Client: The target is a DUF4129 domain-containing protein from a Chloroflexota bacterium.

Target sequence: MAASPIGSFPSQVGAAQLVWLIRAAAEGEISPQDFVKSFRDVHEVNEAAGRIRYDSREQARLVWDVLWELEYYSPDPSKEENPEDWNSLETVMKTVKRSAAKLAELQK

Starting minibinder sequence: MKMSRKELPREIMELLEEAARNRDAAALERAADLFQELIRRSPEDVAARRLMYYLDIVMEDVDPEERRRLFRRAVEDGSPEVRELFDRL

Structure prediction before any mutation:
């Protein structure tokens, strides 16, 4: 039976957890603020468990696009010493939505 | 024009993918140069550590010692954590 998009958060440590968070945030199932915290935490757990294994280089790139936006995320870039080095939450979420769409296409 | 700090990781990923896809030695050398620049700008930046994991993913068909030889000069300017991770991978 083909289910609609993934229902519950995957319990097993792996790239599927990161993909789930990207989709969930893009669809509004979790808030942008909750996404930022959860994605960072889950990625750290995945990295600590060893080499993260993606289904393809394409999947890996789409997840890493989000990771890089978050790496340079600031709640207020205008208050940073060098504002040009930082991403607003709006910019992060644009990338999240773009990656989510492409990840969905990739899984077809 | 000088590439911004946040743009460097993306360009490095593009070059690594191009190098892997096309077996392009020039793209790989360019990626190593930009990686060194990233590290020099921010030796303590988590981005360098994470790019090493990405490099490991994209270049998995390349002998780990060869990867280490290609990027060793770039990471010498990095933090102890970055250098330690590099030696493990």
């Amino acid at each position: 039976m083909a289910a609609s998009p993934i229902g519950s958060f995957p319990s097993q440590v792996g790239a599927a957890q990161l993909v789930w968070l990207i989709r969930a945030a893009a669809e509004g199932e979790i808030s942008p603020q909750d996404f930022v915290k959860s994605f960072r935490d889950v990625h750290e757990v995945n990295e600590a468990a060893g080499r993260i294994r993606y289904d393809s280089r394409e999947q890996a790139r789409l997840v890493w696009d989000v990771l890089w936006e978050l790496e340079y995320y600031s709640p207020d870039p205008s208050k940073e010493e060098n504002p040009e080095d930082w991403n607003s939450l709006e910019t992060v979420m644009k990338t999240v939505k773009r990656s989510a769409a492409k990840l969905a296409e990739l899984q077809k | 024009m000088k590439m911004s700090r946040k743009e460097l990781p993306r360009e490095i990923m593009e070059l690594l993918e191009e190098a892997a896809r096309n077996r392009d030695a020039a793209a790989l050398e360019r990626a190593a140069d930009l990686f060194q620049e990233l590290i020099r700008r921010s030796p303590e930046d988590v981005a360098a550590r994470r790019l090493m994991y990405y490099l490991d993913i994209v270049m998995e068909d390349v002998d780990p010692e060869e990867r280490r030889r290609l990027f060793r000069r770039a990471v010498e300017d990095g933090s102890p954590e970055v250098r330690e991770l590099f030696d493990r991978l």

Consultant: All structures and binding effects here are computational predictions, with no experimental measurement behind them.

Client: How would mutating the binder's Glu17 to Asp change the interaction with the target?

Consultant: It is predicted to strengthen it. Glu17, in helix 1, lies against target Arg61 and forms a salt bridge with it. Asp keeps the bridge without the packing. Being shorter, it may hold the charge in place with less flexibility to lose on binding. This mutant becomes the parent, the design on which further mutations are made.

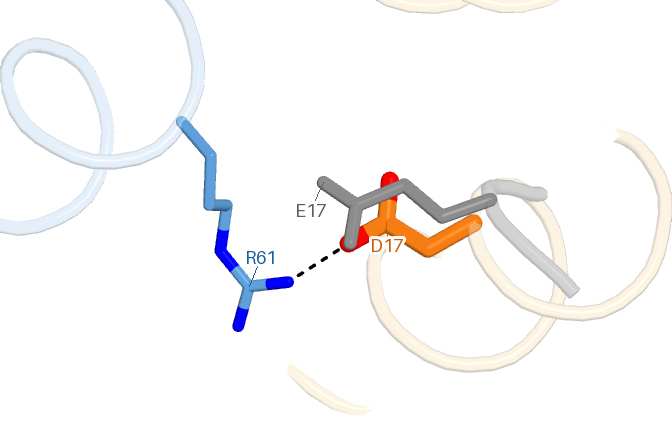
Glu17 to Asp beside target Arg61, with the old side chain in gray, the new one in orange and the target in blue. Throughout, dashed lines are the polar contacts of just the one model drawn; some don't hold up in repeat predictions, and the text doesn't count them.

Client: Is Tyr54 to Trp likely to make the binder stickier?

Consultant: No, binding is likely unchanged, so the parent stays. The binder's Tyr54, in helix 3, rests against target Arg61 and Trp64. The larger Trp ring keeps those contacts and reaches target Ala60, but covering that extra surface brings no evident benefit.

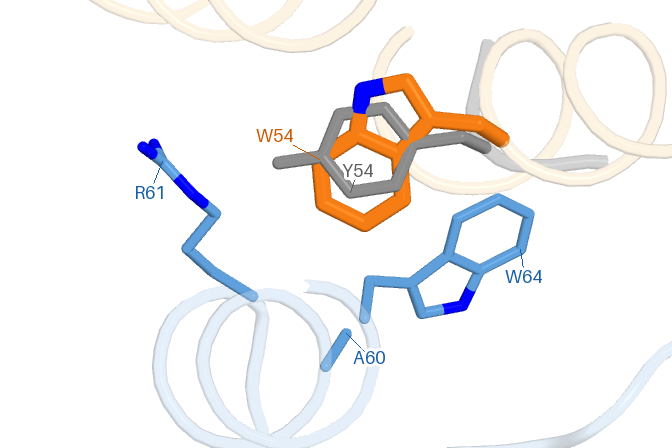
Binder Tyr54 to Trp, with target Ala60, Arg61 and Trp64.

Client: Is the Glu14 to Gln mutant a better binder than the parent?

Consultant: No, they are predicted to be on par, and Gln is not adopted. In helix 1, Glu14 makes a salt bridge with target Arg61. The neutral amide hydrogen-bonds to the same arginine, which seems an adequate substitute.

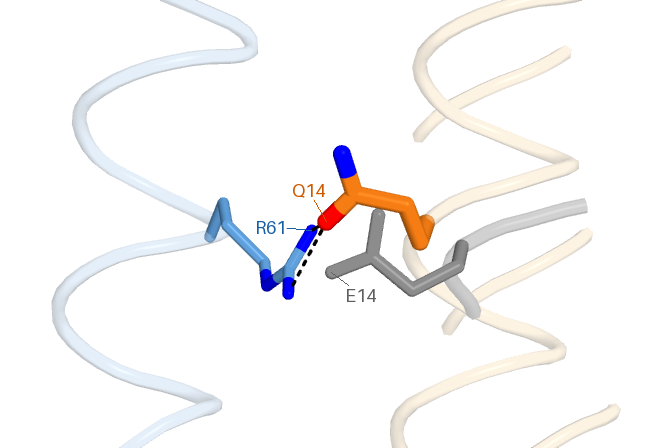
Glu14 to Gln, with target Arg61.

Client: Is binding diminished in the Lys6 to Glu mutant?

Consultant: Yes, predicted binding is diminished, so Lys stays. From a binder loop, Lys6 lies against target Tyr72 and Asp85 and hydrogen-bonds to the target's Asn87 and the backbone of its Glu84 and Trp86. Glu retains only the Tyr72 contact and brings a negative charge near target Glu69. Losing a hydrogen-bond donor and adding repulsion probably both hurt.

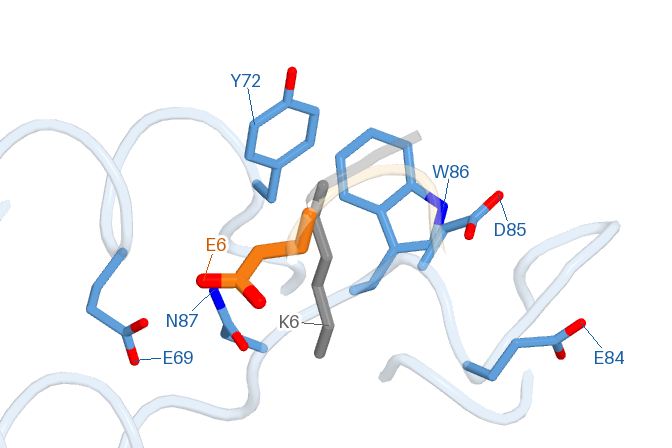
Lys6 to Glu, with target Glu69, Tyr72, Glu84, Asp85, Trp86 and Asn87.

Client: How would Met13 to Arg change the interaction?

Consultant: It would be expected to weaken it, and the parent is kept. Met13, in helix 1, nestles against target Arg61, Trp64 and Trp68. Arg trades that packing for a salt bridge with target Asp65, while binder Arg10 loses its own bridge to Asp65. The new charge pair apparently cannot repay the loss of nonpolar contact with the tryptophans.

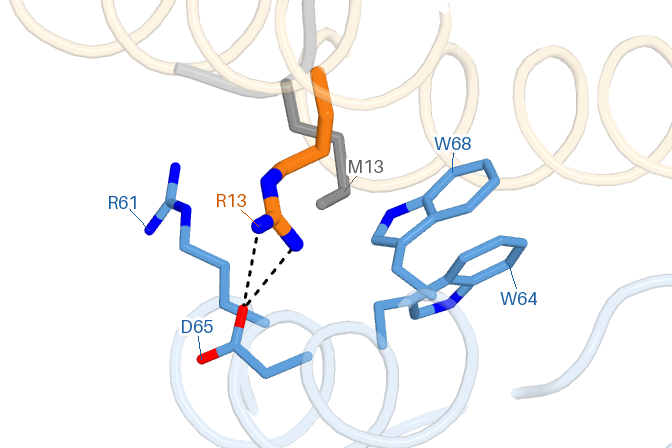
Met13 to Arg, with target Arg61, Trp64, Asp65 and Trp68.

Client: Is Val58 to Glu likely to make the binder stickier?

Consultant: No, likely less sticky, so Val remains. Val58, in helix 3, touches target Arg57. Glu preserves that contact and adds a salt bridge, so its contacts do not explain the decline. One possibility is that stripping water from the carboxylate costs more than the bridge returns.

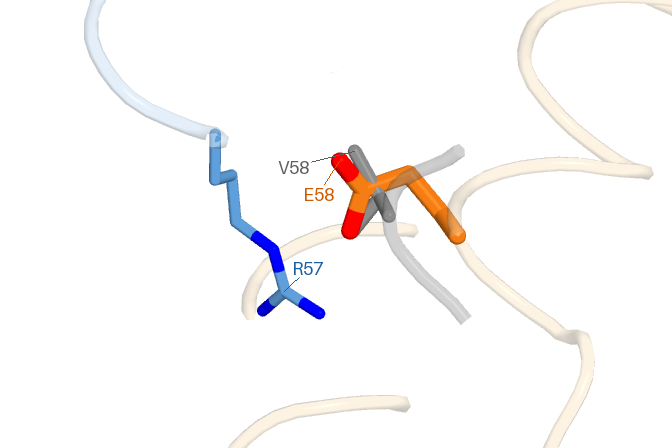
Val58 to Glu, with target Arg57.

Client: Does Asp61 to Thr give a better binder than the parent?

Consultant: No, the two are computed to be level, and the parent stands. Asp61, in a binder loop, forms a salt bridge with target Arg57, whereas Thr has no lasting contact with the target. That suggests the bridge contributes little.

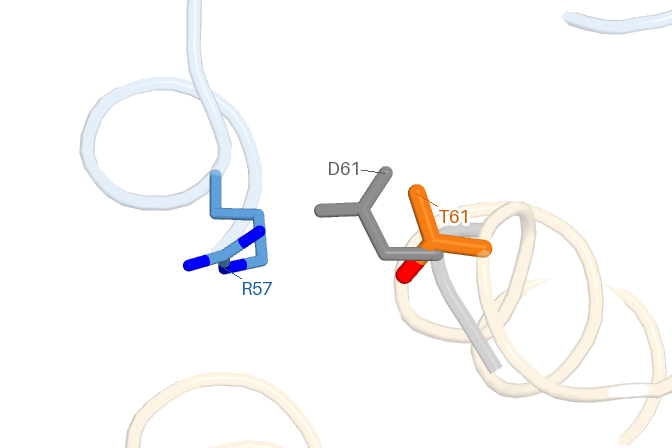
Asp61 to Thr, with target Arg57.

Client: Is binding diminished with Glu14 to Ile?

Consultant: No, it is predicted to be undiminished, though without a gain to carry forward. The salt bridge to target Arg61 disappears, and Ile only grazes that residue. Elsewhere, binder Arg50 picks up a hydrogen bond to target His43 and a salt bridge to target Glu47. Either the Glu14 bridge is dispensable or such shifts compensate.

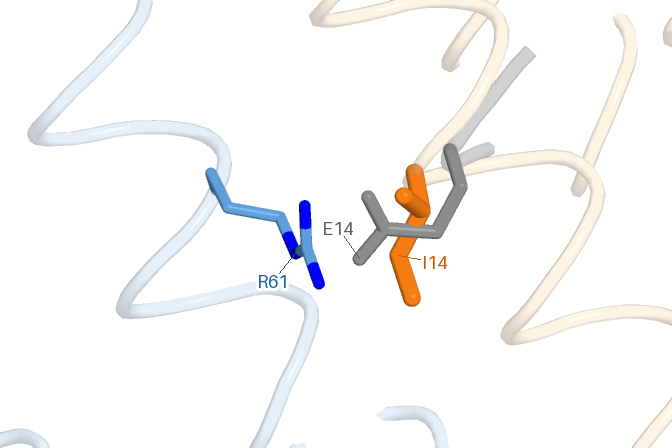
Glu14 to Ile, with target Arg61.

Client: What would Arg50 to Phe do to the interaction?

Consultant: It would weaken it, by prediction, so Arg is retained. Arg50, in helix 3, pairs with target Glu44 and Glu71 while lying along target Trp64, Leu67 and Trp68. Phe still meets the tryptophans but loses Leu67 and the salt bridges, and binder Arg10 loses contacts too. This site seems to suit a long side chain with a positive tip.

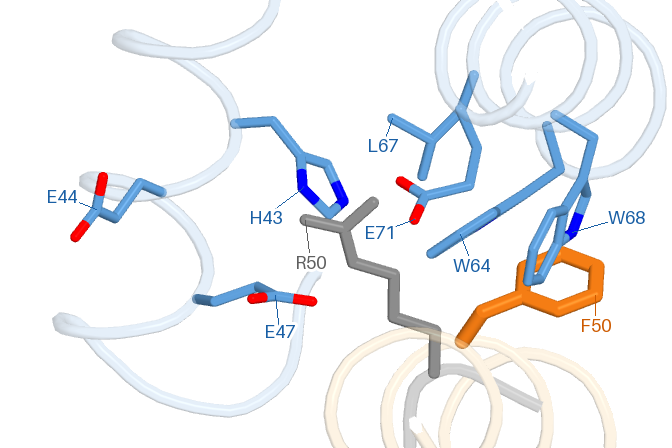
Arg50 to Phe, with target residues including Glu44, Trp64, Leu67, Trp68 and Glu71.

Client: Is Glu14 to Asp likely to make the binder stickier?

Consultant: Yes, likely stickier. Both acids form a salt bridge with target Arg61, so the contacts alone do not account for the gain. Since Gln and Ile each match Glu, the long, flexible acid may earn little from its bridge, while the shorter one may make it at lower cost. The new parent carries Asp14 and Asp17.

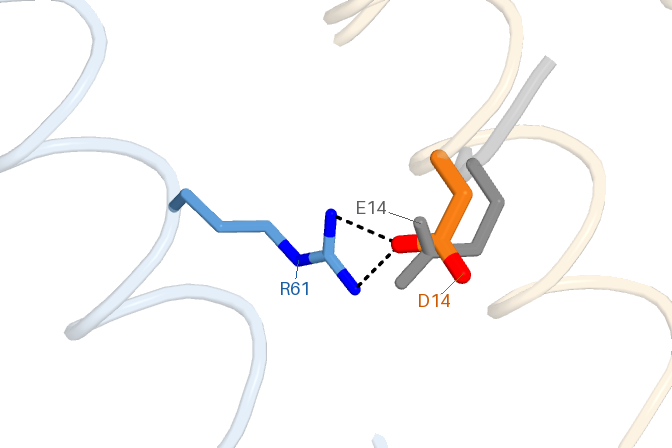
Glu14 to Asp, with target Arg61.

Client: Is the Asp61 to Glu mutant a better binder than this parent?

Consultant: No, they are on par in the predictions, and Asp stays. Despite keeping the charge, the longer loop residue fails to hold the salt bridge with target Arg57. As with Thr, losing it has no apparent cost.

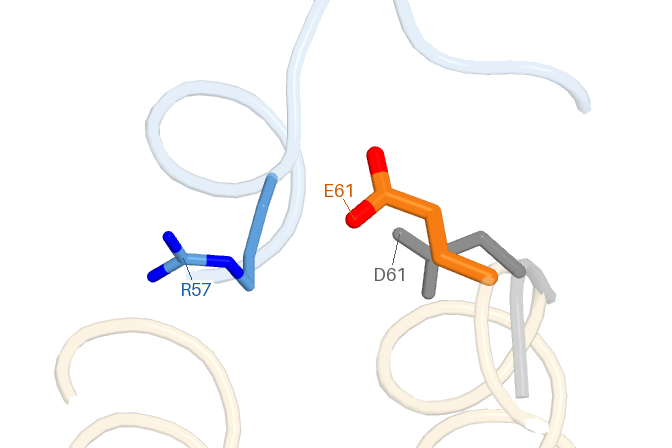
Asp61 to Glu, with target Arg57.

Client: Does Ser4 to Thr diminish binding?

Consultant: No, modelled binding holds steady, and the parent is unchanged. Ser4, in the loop before helix 1, just brushes target Asp85. Thr brushes target Glu84 as well, but such glancing contact probably gives its extra methyl group little to do.

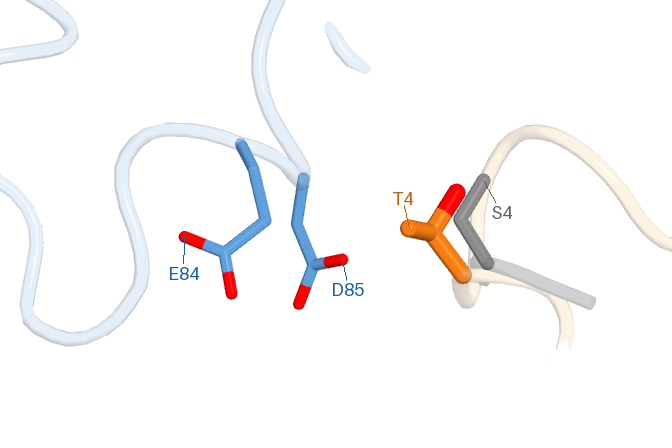
Ser4 to Thr, with target Glu84 and Asp85.

Client: How would mutating the binder's Tyr54 to Phe change the interaction?

Consultant: It is predicted to weaken it, so Tyr is kept. In this parent, Tyr54 sits against target Ala60, Arg61 and Trp64. Phe loses Trp64, as does the neighboring binder Tyr53. Trp at position 54 keeps that contact and is tolerated, so the extra reach or polar group of Tyr and Trp may help seat helix 3 on Trp64.

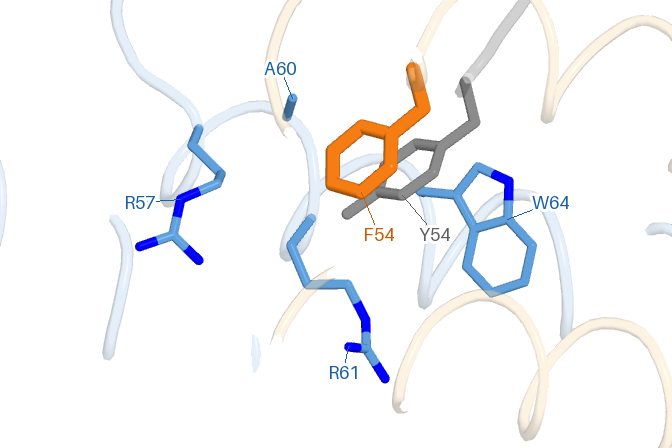
Binder Tyr54 to Phe, with target Arg57, Ala60, Arg61 and Trp64.

Client: Is Glu60 to Asp likely to make the binder stickier?

Consultant: No, binding is likely unchanged, and the mutation is set aside. This loop Glu forms a salt bridge with target Arg51 in the starting design, but has no consistent target contact in the current parent. The shorter Asp finds none either.

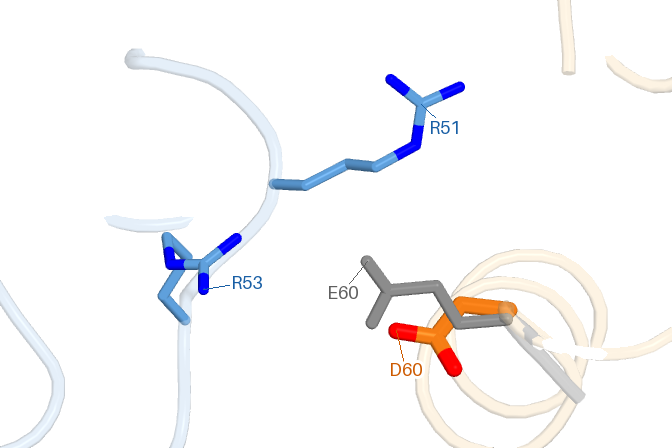
Glu60 to Asp, with target Arg51 and Arg53.

Client: Does the Ile57 to Met mutant bind better than the parent?

Consultant: No, they are expected to bind about equally, so Ile remains. Ile57, in helix 3, leans on the target's Tyr54. Met does likewise and extends to target Ala60, though its greater flexibility may offset the added contact.

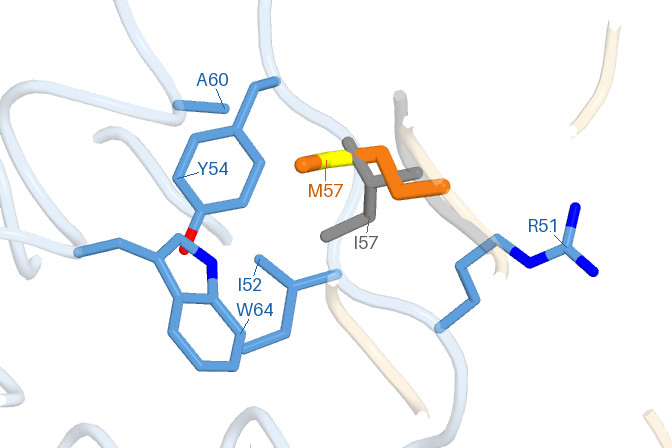
Ile57 to Met, with target Arg51, Ile52, Tyr54, Ala60 and Trp64.

Client: Is binding diminished in the Leu51 to Tyr mutant?

Consultant: Yes, it is computed to be diminished, and Leu stays. Either side chain meets target Trp68 from helix 3, so the contacts offer no clear cause. The bulkier, more polar Tyr may fit this space less comfortably.

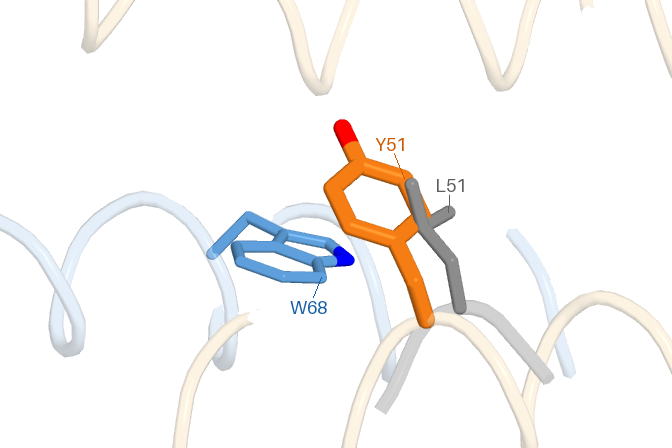
Leu51 to Tyr, with target Trp68.

Client: How would Asn22 to Ser affect the interaction?

Consultant: It likely wouldn't change it, and the parent carries on. Neither side chain at this helix 1 position makes sustained contact with the target, which fits the lack of an effect.

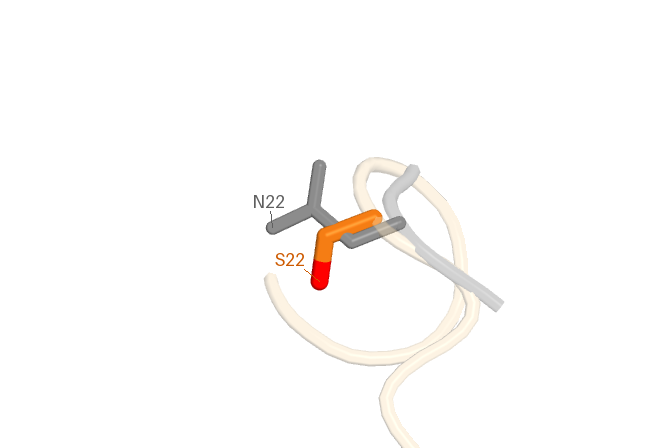
Asn22 to Ser, with no target residue near enough to be drawn.

Client: Is Glu60 to His likely to make the binder stickier?

Consultant: Yes, likely stickier, and His is carried forward. Where the loop Glu has no stable partner, His settles against target Arg51, and binder Ile57 gains contact with target Trp64. An imidazole ring can stack on arginine's flat guanidinium group, which may explain why His helps where exchanging one acid for another does not.

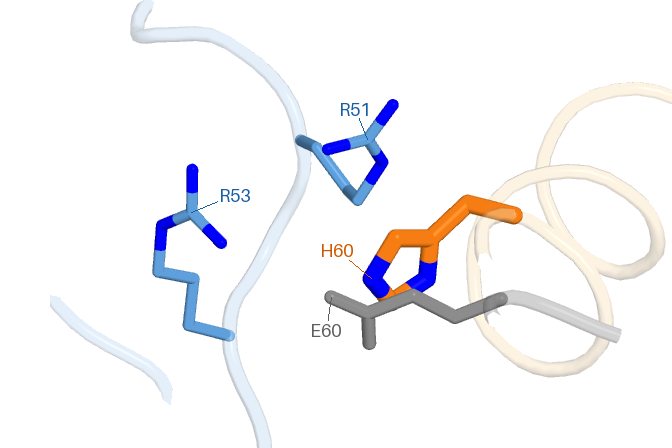
Glu60 to His, with target Arg51 and Arg53.

Client: Which design is best overall?

Consultant: The one combining Glu17 to Asp, Glu14 to Asp and Glu60 to His. It is predicted to bind far better than the starting design, and its interface is modelled with confidence.

Final sequence: MKMSRKELPREIMDLLDEAARNRDAAALERAADLFQELIRRSPEDVAARRLMYYLDIVMHDVDPEERRRLFRRAVEDGSPEVRELFDRL

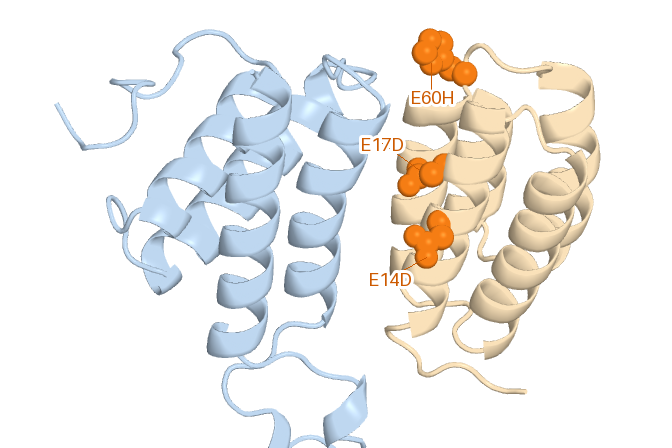
The whole final complex, with the target in pale blue, the binder in pale orange and the mutated side chains Asp14, Asp17 and His60 as orange spheres.

Client: What does this target want from a binder?

Consultant: The predictions favor nonpolar cover for the target's Trp64, Trp68 and Tyr72, with matched charges around it. Binder Pro9, Met13, Ala47, Leu51, Tyr53, Tyr54 and Ile57 supply much of that cover. Met suits position 13 and Leu suits 51, while 54 accepts Tyr or Trp and 57 accepts Ile or Met.

Around that core, they favor binder Lys6 for hydrogen bonds to the target's stretch from Glu84 to Asn87, and binder Arg50 for lying across the tryptophans and reaching target Glu71. Target Arg61 is best met by short acids at binder positions 14 and 17, and target Arg51 by His at 60, alongside the salt bridge from binder Asp56.

They disfavor Glu at binder positions 6 and 58, Arg at 13, Phe at 50 and 54, and Tyr at 51, while the mutations tried at 4, 22 and 61 make little difference. A new salt bridge alone is a poor guide here, since the mutants at 13 and 58 each gain one and are still predicted to bind more weakly.